# Substitutions in a nanobody modelled against a HigA family antidote

The target was an addiction module antidote of the HigA family from an unclassified Janthinobacterium, possibly one domain of the full protein. The site lay on a helix bearing glutamates and an exposed phenylalanine, together with neighbouring loops and helices. The binder was a 114-residue nanobody (VHH).

Target sequence: MSRQHNPPYPGEVIREFLGEMTIPDAATRLGVDHVTLQQVITGAVRISHDMALRLGDVFGTSSEIWSEMQLQFDLYQVGKIKHPKN

Starting nanobody: QVQLVESGGGLVQVGGSLRLSCVVSGSISKRSRQGWYRQAPGKRREMVADILSYGFILYAGSVKGRFTISRDNAKKTSYLQMNNVKPEDTGVYYCRLLKSGNYWGQGTQVTVSS

Predicted starting complex, target first:
């Protein structure tokens, strides 16, 4: 199965990768403003292409994992509005 | 004090299968994140598969549908089942444990030959 049912909330997955690192410290490593990172973690702001690149570099993943996670979450939200597909 | 020991690496033919194991000595919990990473020559280490602290599983796009990560908490062991391997899967595979800190194994070589 290439996609998971109920995709994870992207901010929660970022939180998992942070572990015990504080948001200000994580923002420093990512090279972004800590308010911006907080907004991404809470879901107020989507993971941008630039953020996906930064997350991949810092966490040792491809950037595509973050972009795809955001896309799957976006698609899930649309599906909830239109009700589940077959 | 935590130590991770990988096993199961070696030579495998294209299209074949291999199973990697990682045994953790020391304490782990359901909230500990366990994963497998790999590093090919000339490339940076990259995530292959991760079991997040509550059991949610991530895979790199390049291995989805071919590799399966699992764990046995009673045995403190994680597994990476590698099926339908490709030449680009060649590299050193590391297991990882994240709890209060980052812990890595020493790595096990996987070489895919045609």
């Amino acid at each position: 199965m290439s996609r998971q049912h109920n995709p994870p909330y992207p901010g929660e997955v970022i939180r998992e990768f942070l572990g015990e690192m504080t948001i200000p410290d994580a923002a420093t490593r990512l090279g972004v403003d800590h308010v911006t990172l907080q907004q991404v973690i809470t879901g107020a702001v989507r993971i941008s292409h630039d953020m996906a690149l930064r997350l991949g570099d810092v966490f040792g993943t491809s950037s595509e994992i973050w972009s795809e996670m955001q896309l799957q979450f976006d698609l899930y939200q649309v599906g909830k509005i239109k009700h589940p597909k077959n | 004090q935590v130590q991770l020991v990988e096993s199961g690496g070696g030579l495998v033919q294209v299209g074949g299968s291999l199973r990697l194991s990682c045994v953790v000595s020391g304490s782990i919990s359901k909230r500990s994140r366990q994963g497998w990473y790999r590093q090919a020559p000339g490339k940076r280490r990259e995530m292959v598969a991760d079991i997040l602290s509550y059991g949610f599983i991530l895979y790199a796009g390049s291995v989805k549908g071919r590799f399966t990560i699992s764990r046995d908490n009673a045995k403190k062991t994680s597994y990476l089942q590698m099926n339908n391997v490709k030449p680009e899967d060649t590299g050193v595979y590391y297991c990882r444990l994240l709890k209060s800190g980052n812990y890595w194994g020493q790595g096990t070589q996987v070489t895919v030959s045609s």

Nothing was measured in a lab, and every structure and outcome here came from computational prediction. Numbering is sequential along each chain, not by an antibody scheme. All substitutions were in the nanobody, and each round was compared with the parent, the best design up to then.

## Round 1: L52K/S100N

L52K/S100N ranked worse than the starting design. In CDR2, L52 had rested against target V13 and E16, while S100 in CDR3 only grazed target E20. The variant could not be placed reliably, so its contacts were unknown. A long, charged lysine may have been a poor match for the nonpolar surface of target V13.

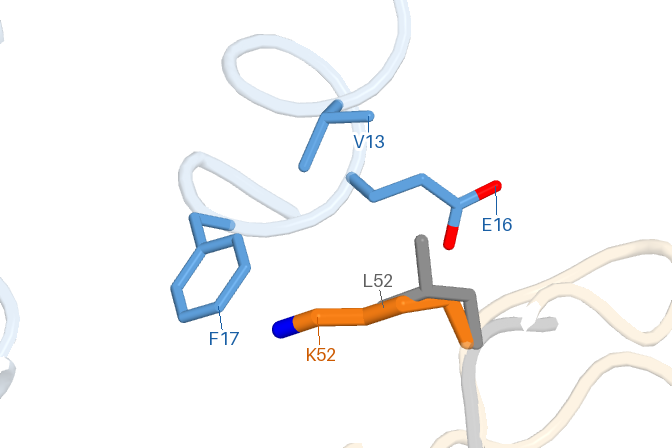
L52K laid onto the parent's pose, with the old side chain in gray, the new one in orange and target V13, E16 and F17 in blue. These views use one predicted model apiece and draw its polar contacts as dashes; only those that persist from model to model count as bonds in the text.

## Round 2: R33Y/F56N

R33Y/F56N ranked lower, with no trustworthy pose. R33 in CDR1 had lain against target F17, and F56 in CDR2 against target Q4 and P8. Aromatic rings pack well on proline, and a small, polar asparagine probably could not replace that contact. The rigid tyrosine at 33 could also have contributed.

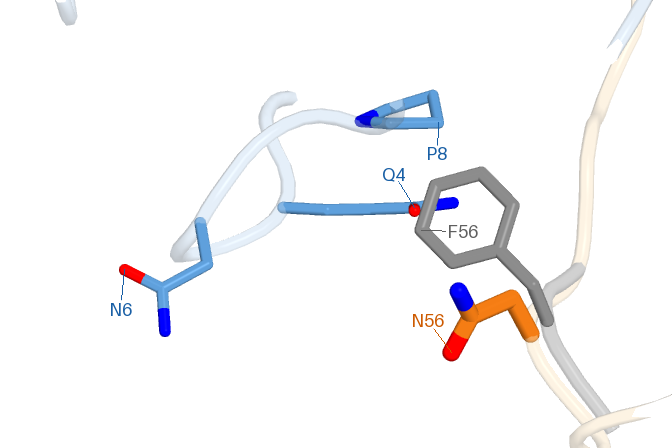
F56N laid onto the parent's pose, near target Q4, N6 and P8.

## Round 3: L58I/Y59L

The CDR2 pair L58I/Y59L was predicted to destabilize the complex. L58 had contacted target F17 and M69, whereas Y59 only brushed target I65. No dependable pose emerged. Isoleucine is as hydrophobic as leucine but branches closer to the backbone, so shape may have mattered at 58.

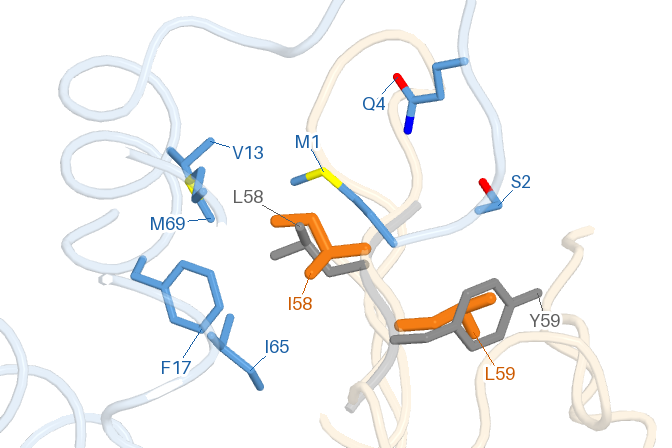
L58I/Y59L with target residues including V13, F17, I65 and M69.

## Round 4: R33Y/Y54D

R33Y/Y54D ranked worse, and its placement was uncertain. The substitutions replaced the arginine against target F17 and a CDR2 tyrosine at the edge of target E16. Aspartate there risked repelling the glutamate. R33Y had now appeared in two lower-ranked variants, suggesting that a bulky ring fitted poorly beside target F17.

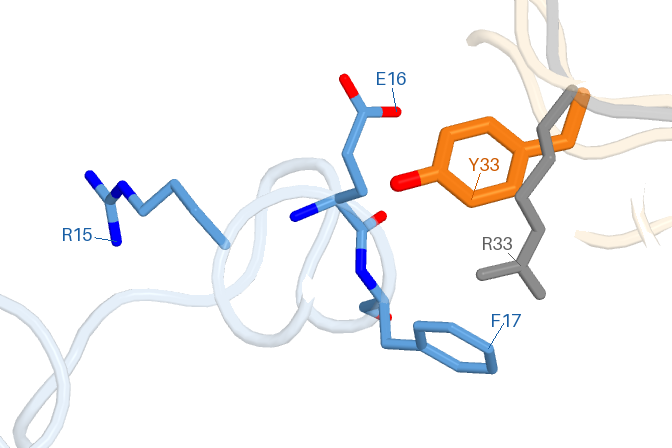
R33Y laid onto the parent's pose, near target R15, E16 and F17.

## Round 5: L58A/S100K

With L58A/S100K, the nanobody was predicted to bind worse. The model settled on no reliable pose. Alanine removed most of the side chain that had reached target F17 and M69. That seemed the likelier cause, since S100 had hardly met target E20 and lysine would complement its charge.

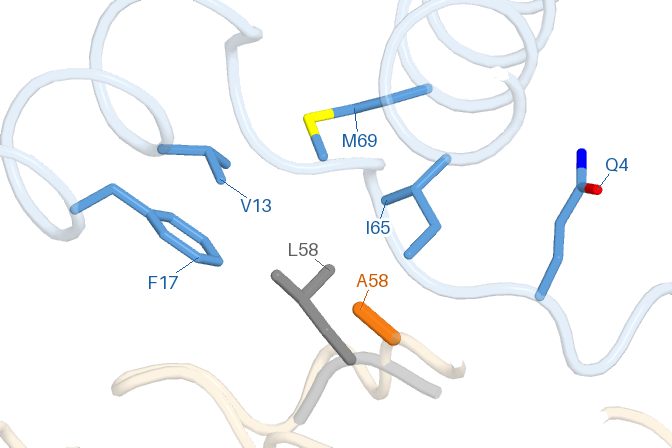
L58A with target Q4, V13, F17, I65 and M69.

## Round 6: R33T/I57A

R33T/I57A ranked higher and became the parent. T33 kept the contact with target F17 using a much shorter side chain. In CDR2, A57 lost the backbone hydrogen bond that I57 had made to target Q4.

Elsewhere, binder R31 gained contact with target E16, binder Y37 with target G60 and binder D50 with target F17, while framework M47 lost its backbone hydrogen bond with target G60. A compact residue at 33 may have let its neighbours approach the helix, consistent with the tyrosine results, but neither substitution was tested alone.

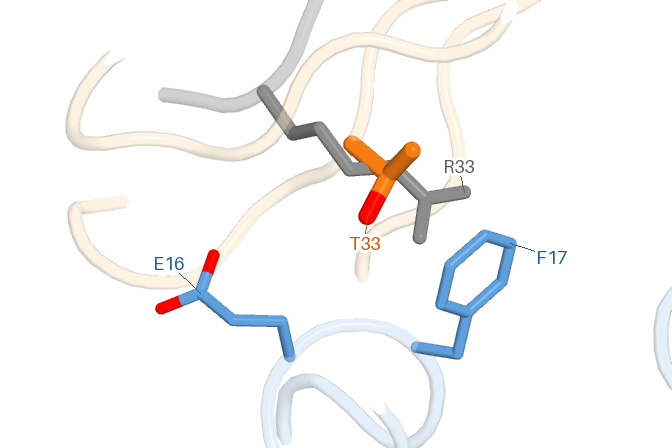
R33T beside target E16 and F17.

## Round 7: F56Y/L98K

F56Y/L98K was predicted to stabilize the complex and was carried forward. Y56 stayed on target P8 but no longer rested on target Q4. In CDR3, L98 had contacted target F17. K98 kept that contact, reached target F59 and hydrogen-bonded to the backbone of target F17. Binder L58 also picked up target I65.

Lysine plausibly suited this spot because its hydrocarbon stem can lie along aromatic rings while its amine reaches a backbone carbonyl. The share owed to Y56 was unknown.

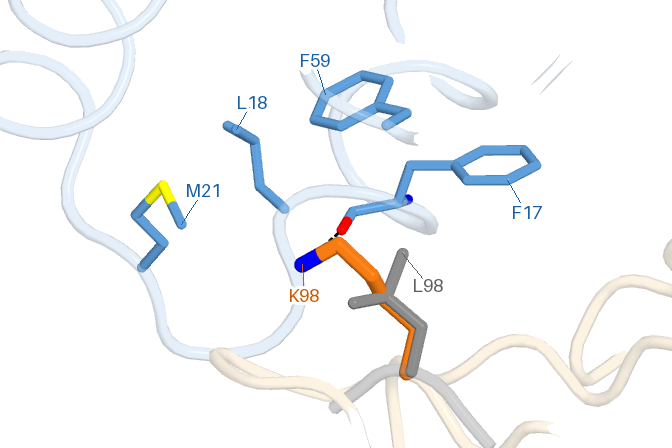
L98K with target F17, L18, M21 and F59.

## Round 8: S29A/Y59F

S29A/Y59F ranked about level with the parent, which was retained. S29 in CDR1 had grazed target E20, and A29 made no consistent contact. Binder F59 brushed target I65 just as the tyrosine had. Both substitutions removed a hydroxyl at the rim of the interface, where it apparently contributed little.

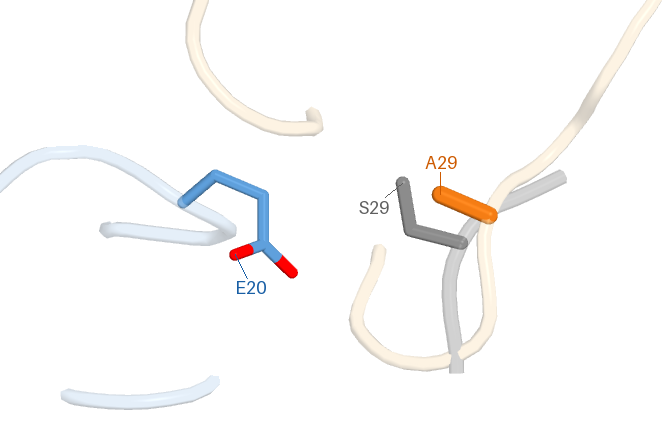
S29A near target E20.

## Round 9: Y56E/L58G

Y56E/L58G ranked far lower. E56 contacted target P8 and M69, but G58 gave up leucine's packing on target F17, I65 and M69 and merely skimmed target S62, E64 and I65. The pose shifted. Binder D50 gained hydrogen bonds to target S62, while binder R31, T33 and Y37 lost contacts with target R15, E16 and G60, respectively. The new polar contacts apparently could not make up for losing a ring and a hydrophobic anchor.

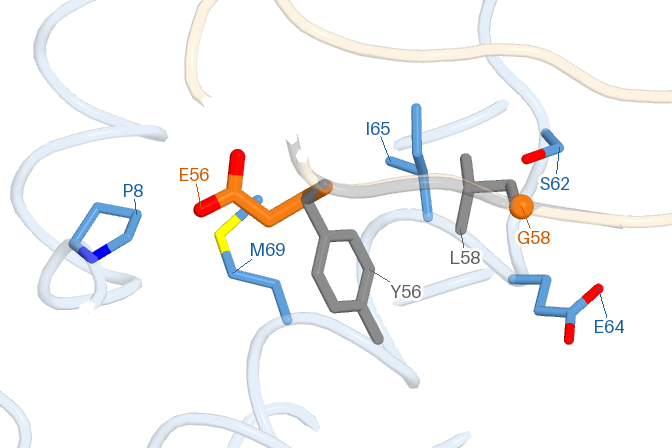
Y56E/L58G, with the old binder laid onto the new pose, near target P8, S62, E64, I65 and M69.

## Round 10: L58K/K99P

L58K/K99P was predicted to bind far worse and gave no credible pose. L58K put a charge where leucine had met the nonpolar target F17, I65 and M69. K99 had only lightly touched target residues F17 to E20, but proline removes a backbone NH and restricts the loop, so it could have disturbed CDR3.

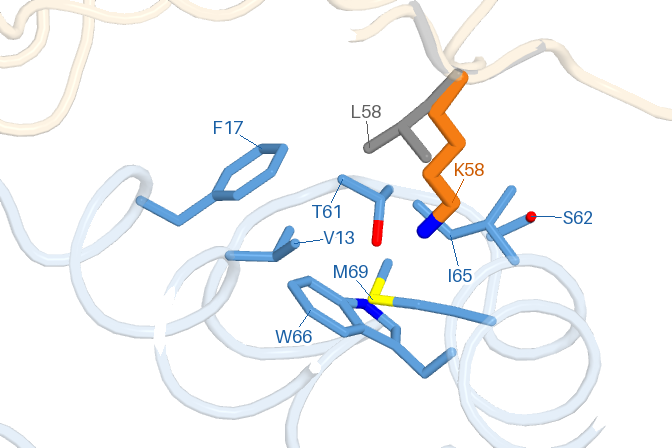
L58K laid onto the parent's pose, among target residues including F17, I65 and M69.

## Round 11: R31G/Y56H

R31G/Y56H ranked much worse. R31 in CDR1 had lain along target R15 and E16, despite sharing a positive charge with the former. G31 only grazed target E16 and G19. H56 still sat on target P8, as tyrosine had. The clearer loss was at 31, suggesting that arginine's packing outweighed the repulsion, although the smaller ring at 56 may have cost something too.

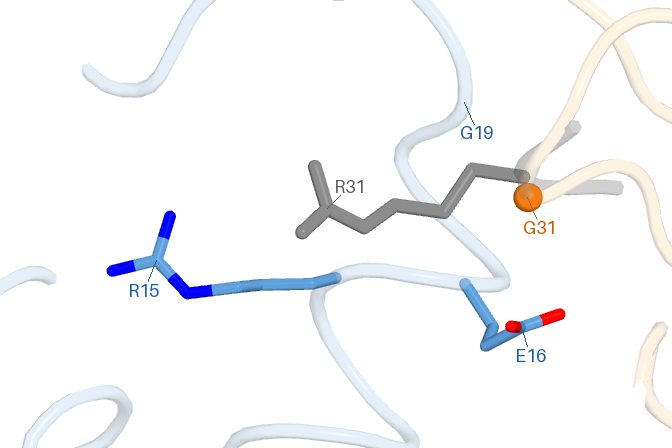
R31G beside target R15, E16 and G19.

## Round 12: S32N/Y54F

S32N/Y54F ranked better and replaced the parent. In CDR1, S32 had scarcely reached target E16, whereas N32 formed a backbone-to-backbone hydrogen bond with it. Y54 had contacted target E12 and E16, and F54 contacted target P8 and E16. Binder S29 also settled against target E20.

Because the new hydrogen bond used the main chain, asparagine may have acted through loop shape. Phenylalanine's nonpolar ring plausibly suited the proline, but the two effects could not be separated.

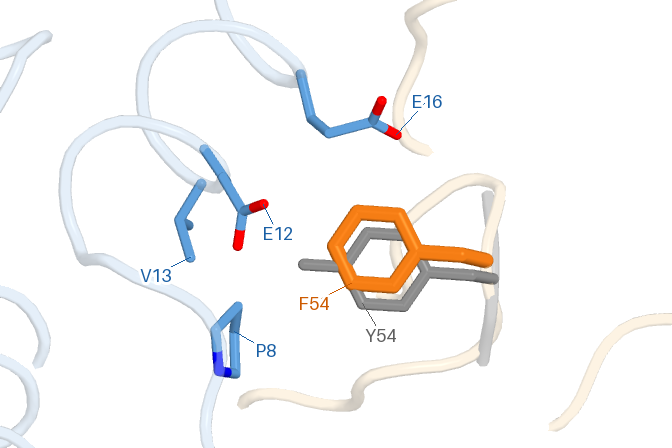
Y54F with target P8, E12, V13 and E16.

## Round 13: R31F/L52F

R31F/L52F ranked far below the parent, without a reliable pose. R31 had stretched across target R15, E16 and G19, and L52 had sat against target V13, E16 and F17. A rigid ring may have been unable to follow arginine's path along this polar surface, and another at 52 may have crowded the helix.

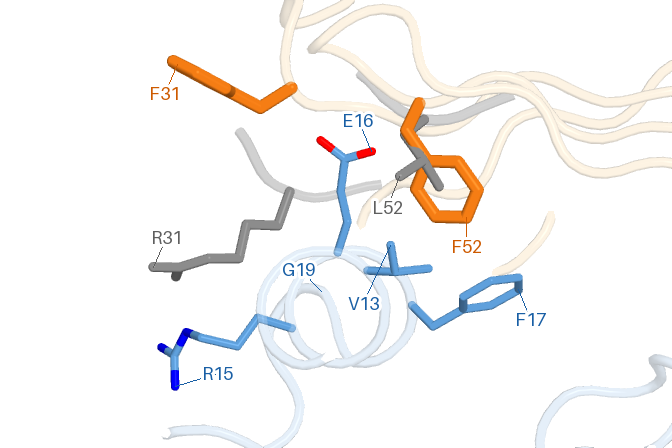
L52F and R31F with target V13, R15, E16, F17 and G19.

## Round 14: L58M/K98V

L58M/K98V was predicted to destabilize the complex. M58 kept target F17 and gained target V13, but lost target I65 and M69. V98 only skimmed target residues E16 to G19, without lysine's hydrogen bond or its packing on target F17 and F59. Binder K99 also lost a backbone hydrogen bond with target G19. Both replacements were hydrophobic, so shape and reach seemed to matter beyond nonpolar character.

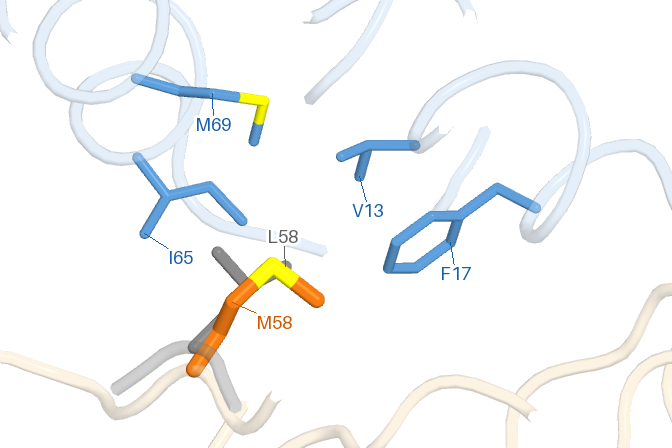
L58M with target V13, F17, I65 and M69.

## Round 15: L52S/Y59D

For L52S/Y59D, predicted binding was far worse. Of leucine's partners, S52 kept target F17 but lost target V13 and E16. D59 lightly touched target G60 and T61, where tyrosine had brushed target I65.

The pose shifted. Binder Y56 and L58 found additional nonpolar contacts, but binder S29, R31 and M47 lost target E20, G19 and T61, respectively. Serine may have been too small and polar to seat CDR2 on the helix, though the added charge at 59 could also have been responsible.

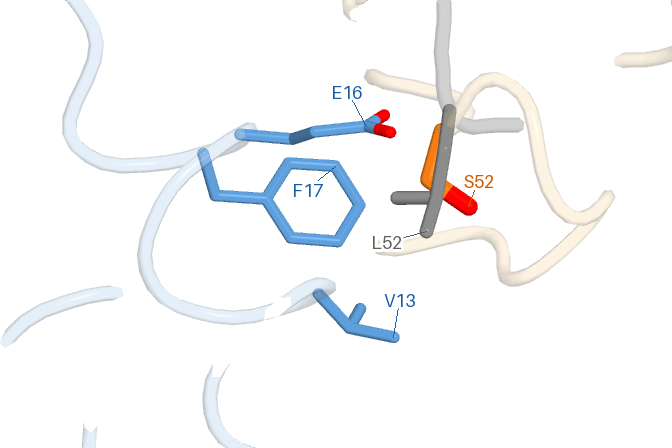
L52S beside target V13, E16 and F17.

## Round 16: L52V/S100K

L52V/S100K ranked higher and became the new parent. V52 kept only target E16 among leucine's partners, while binder Y56 gained contact with target V13. K100 lay against target E20, as serine had in the parent, with favourable charge but no modelled salt bridge.

Valine may have left room for Y56 while staying nonpolar, unlike serine or lysine, and compact, unlike phenylalanine. S100K had also been in the lower-ranked variant of round 5, which cast further suspicion on L58A there, although the parents differed.

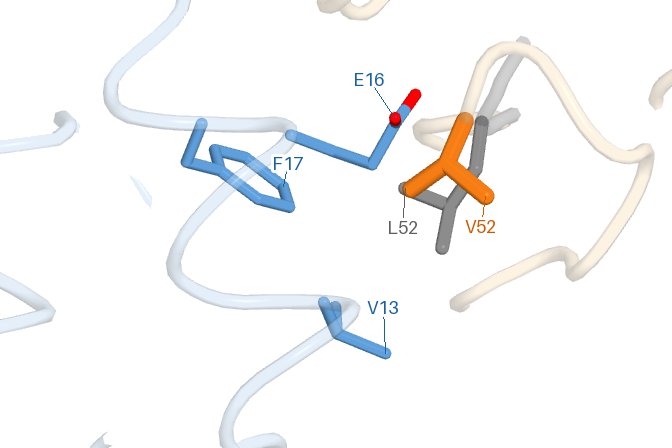
L52V beside target V13, E16 and F17.

## Round 17: S29G/R96K

S29G/R96K ranked lower, so the parent was kept. G29 lost serine's contact with target E20. In CDR3, R96 had hydrogen-bonded to the backbone of target F59, which K96 barely reached. Binder K98 gained a hydrogen bond to the backbone of target L18 but lost its packing on target F17 and F59. Arginine's longer reach may have held CDR3 in place. Alanine at 29 had been tolerated in an earlier parent, but a cost from glycine could not be excluded.

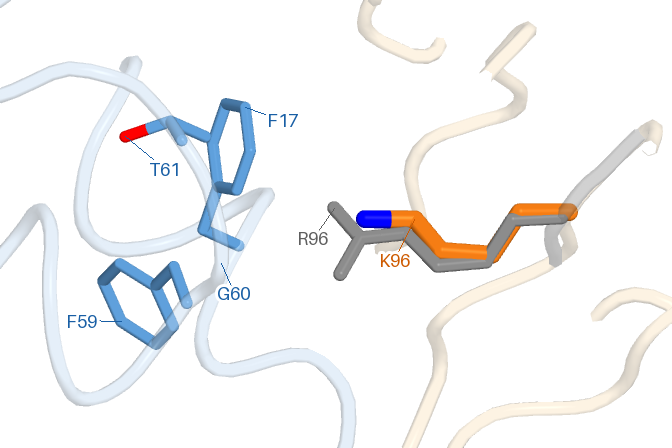
R96K with target F17, F59, G60 and T61.

## The best design

The round 16 design was the best overall. It carried S32N/R33T/L52V/Y54F/F56Y/I57A/L98K/S100K, ranked far better than the start and had a confidently predicted interface.

Final nanobody: QVQLVESGGGLVQVGGSLRLSCVVSGSISKRNTQGWYRQAPGKRREMVADIVSFGYALYAGSVKGRFTISRDNAKKTSYLQMNNVKPEDTGVYYCRLKKKGNYWGQGTQVTVSS

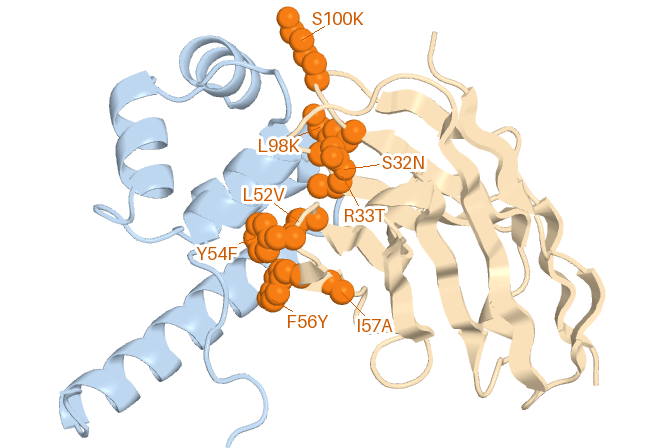
The whole final complex, with the target in pale blue, the binder in pale orange and side chains that differ from the start as orange spheres.

## What the predictions favored for this target

Substitutions were always made in pairs, so these preferences are inferences. The interface centred on target E16 and F17. Target F17 was surrounded by binder T33, D50, L58 and K98, while target E16 met binder R31, T33, V52 and F54 and hydrogen-bonded with S53.

In CDR2, the predictions favored leucine at 58 to span target F17, I65 and M69, with framework M47 alongside on target T61 and I65. They also favored a compact nonpolar residue at 52 and six-membered aromatic rings at 54 and 56 against target P8. In CDR1, arginine at 31 and a small residue at 33 did best. In CDR3, long basic side chains at 96 and 98 reached the backbone of target F59 and F17, and lysine at 100 was accommodated beside target E20.

The models argued against replacing binder L58, since every variant with isoleucine, alanine, glycine, lysine or methionine there ranked lower. Also disfavored were tyrosine at 33, glycine or phenylalanine at 31, polar or bulky residues at 52, proline at 99, shorter side chains at 96 or 98, and acidic substitutions in CDR2.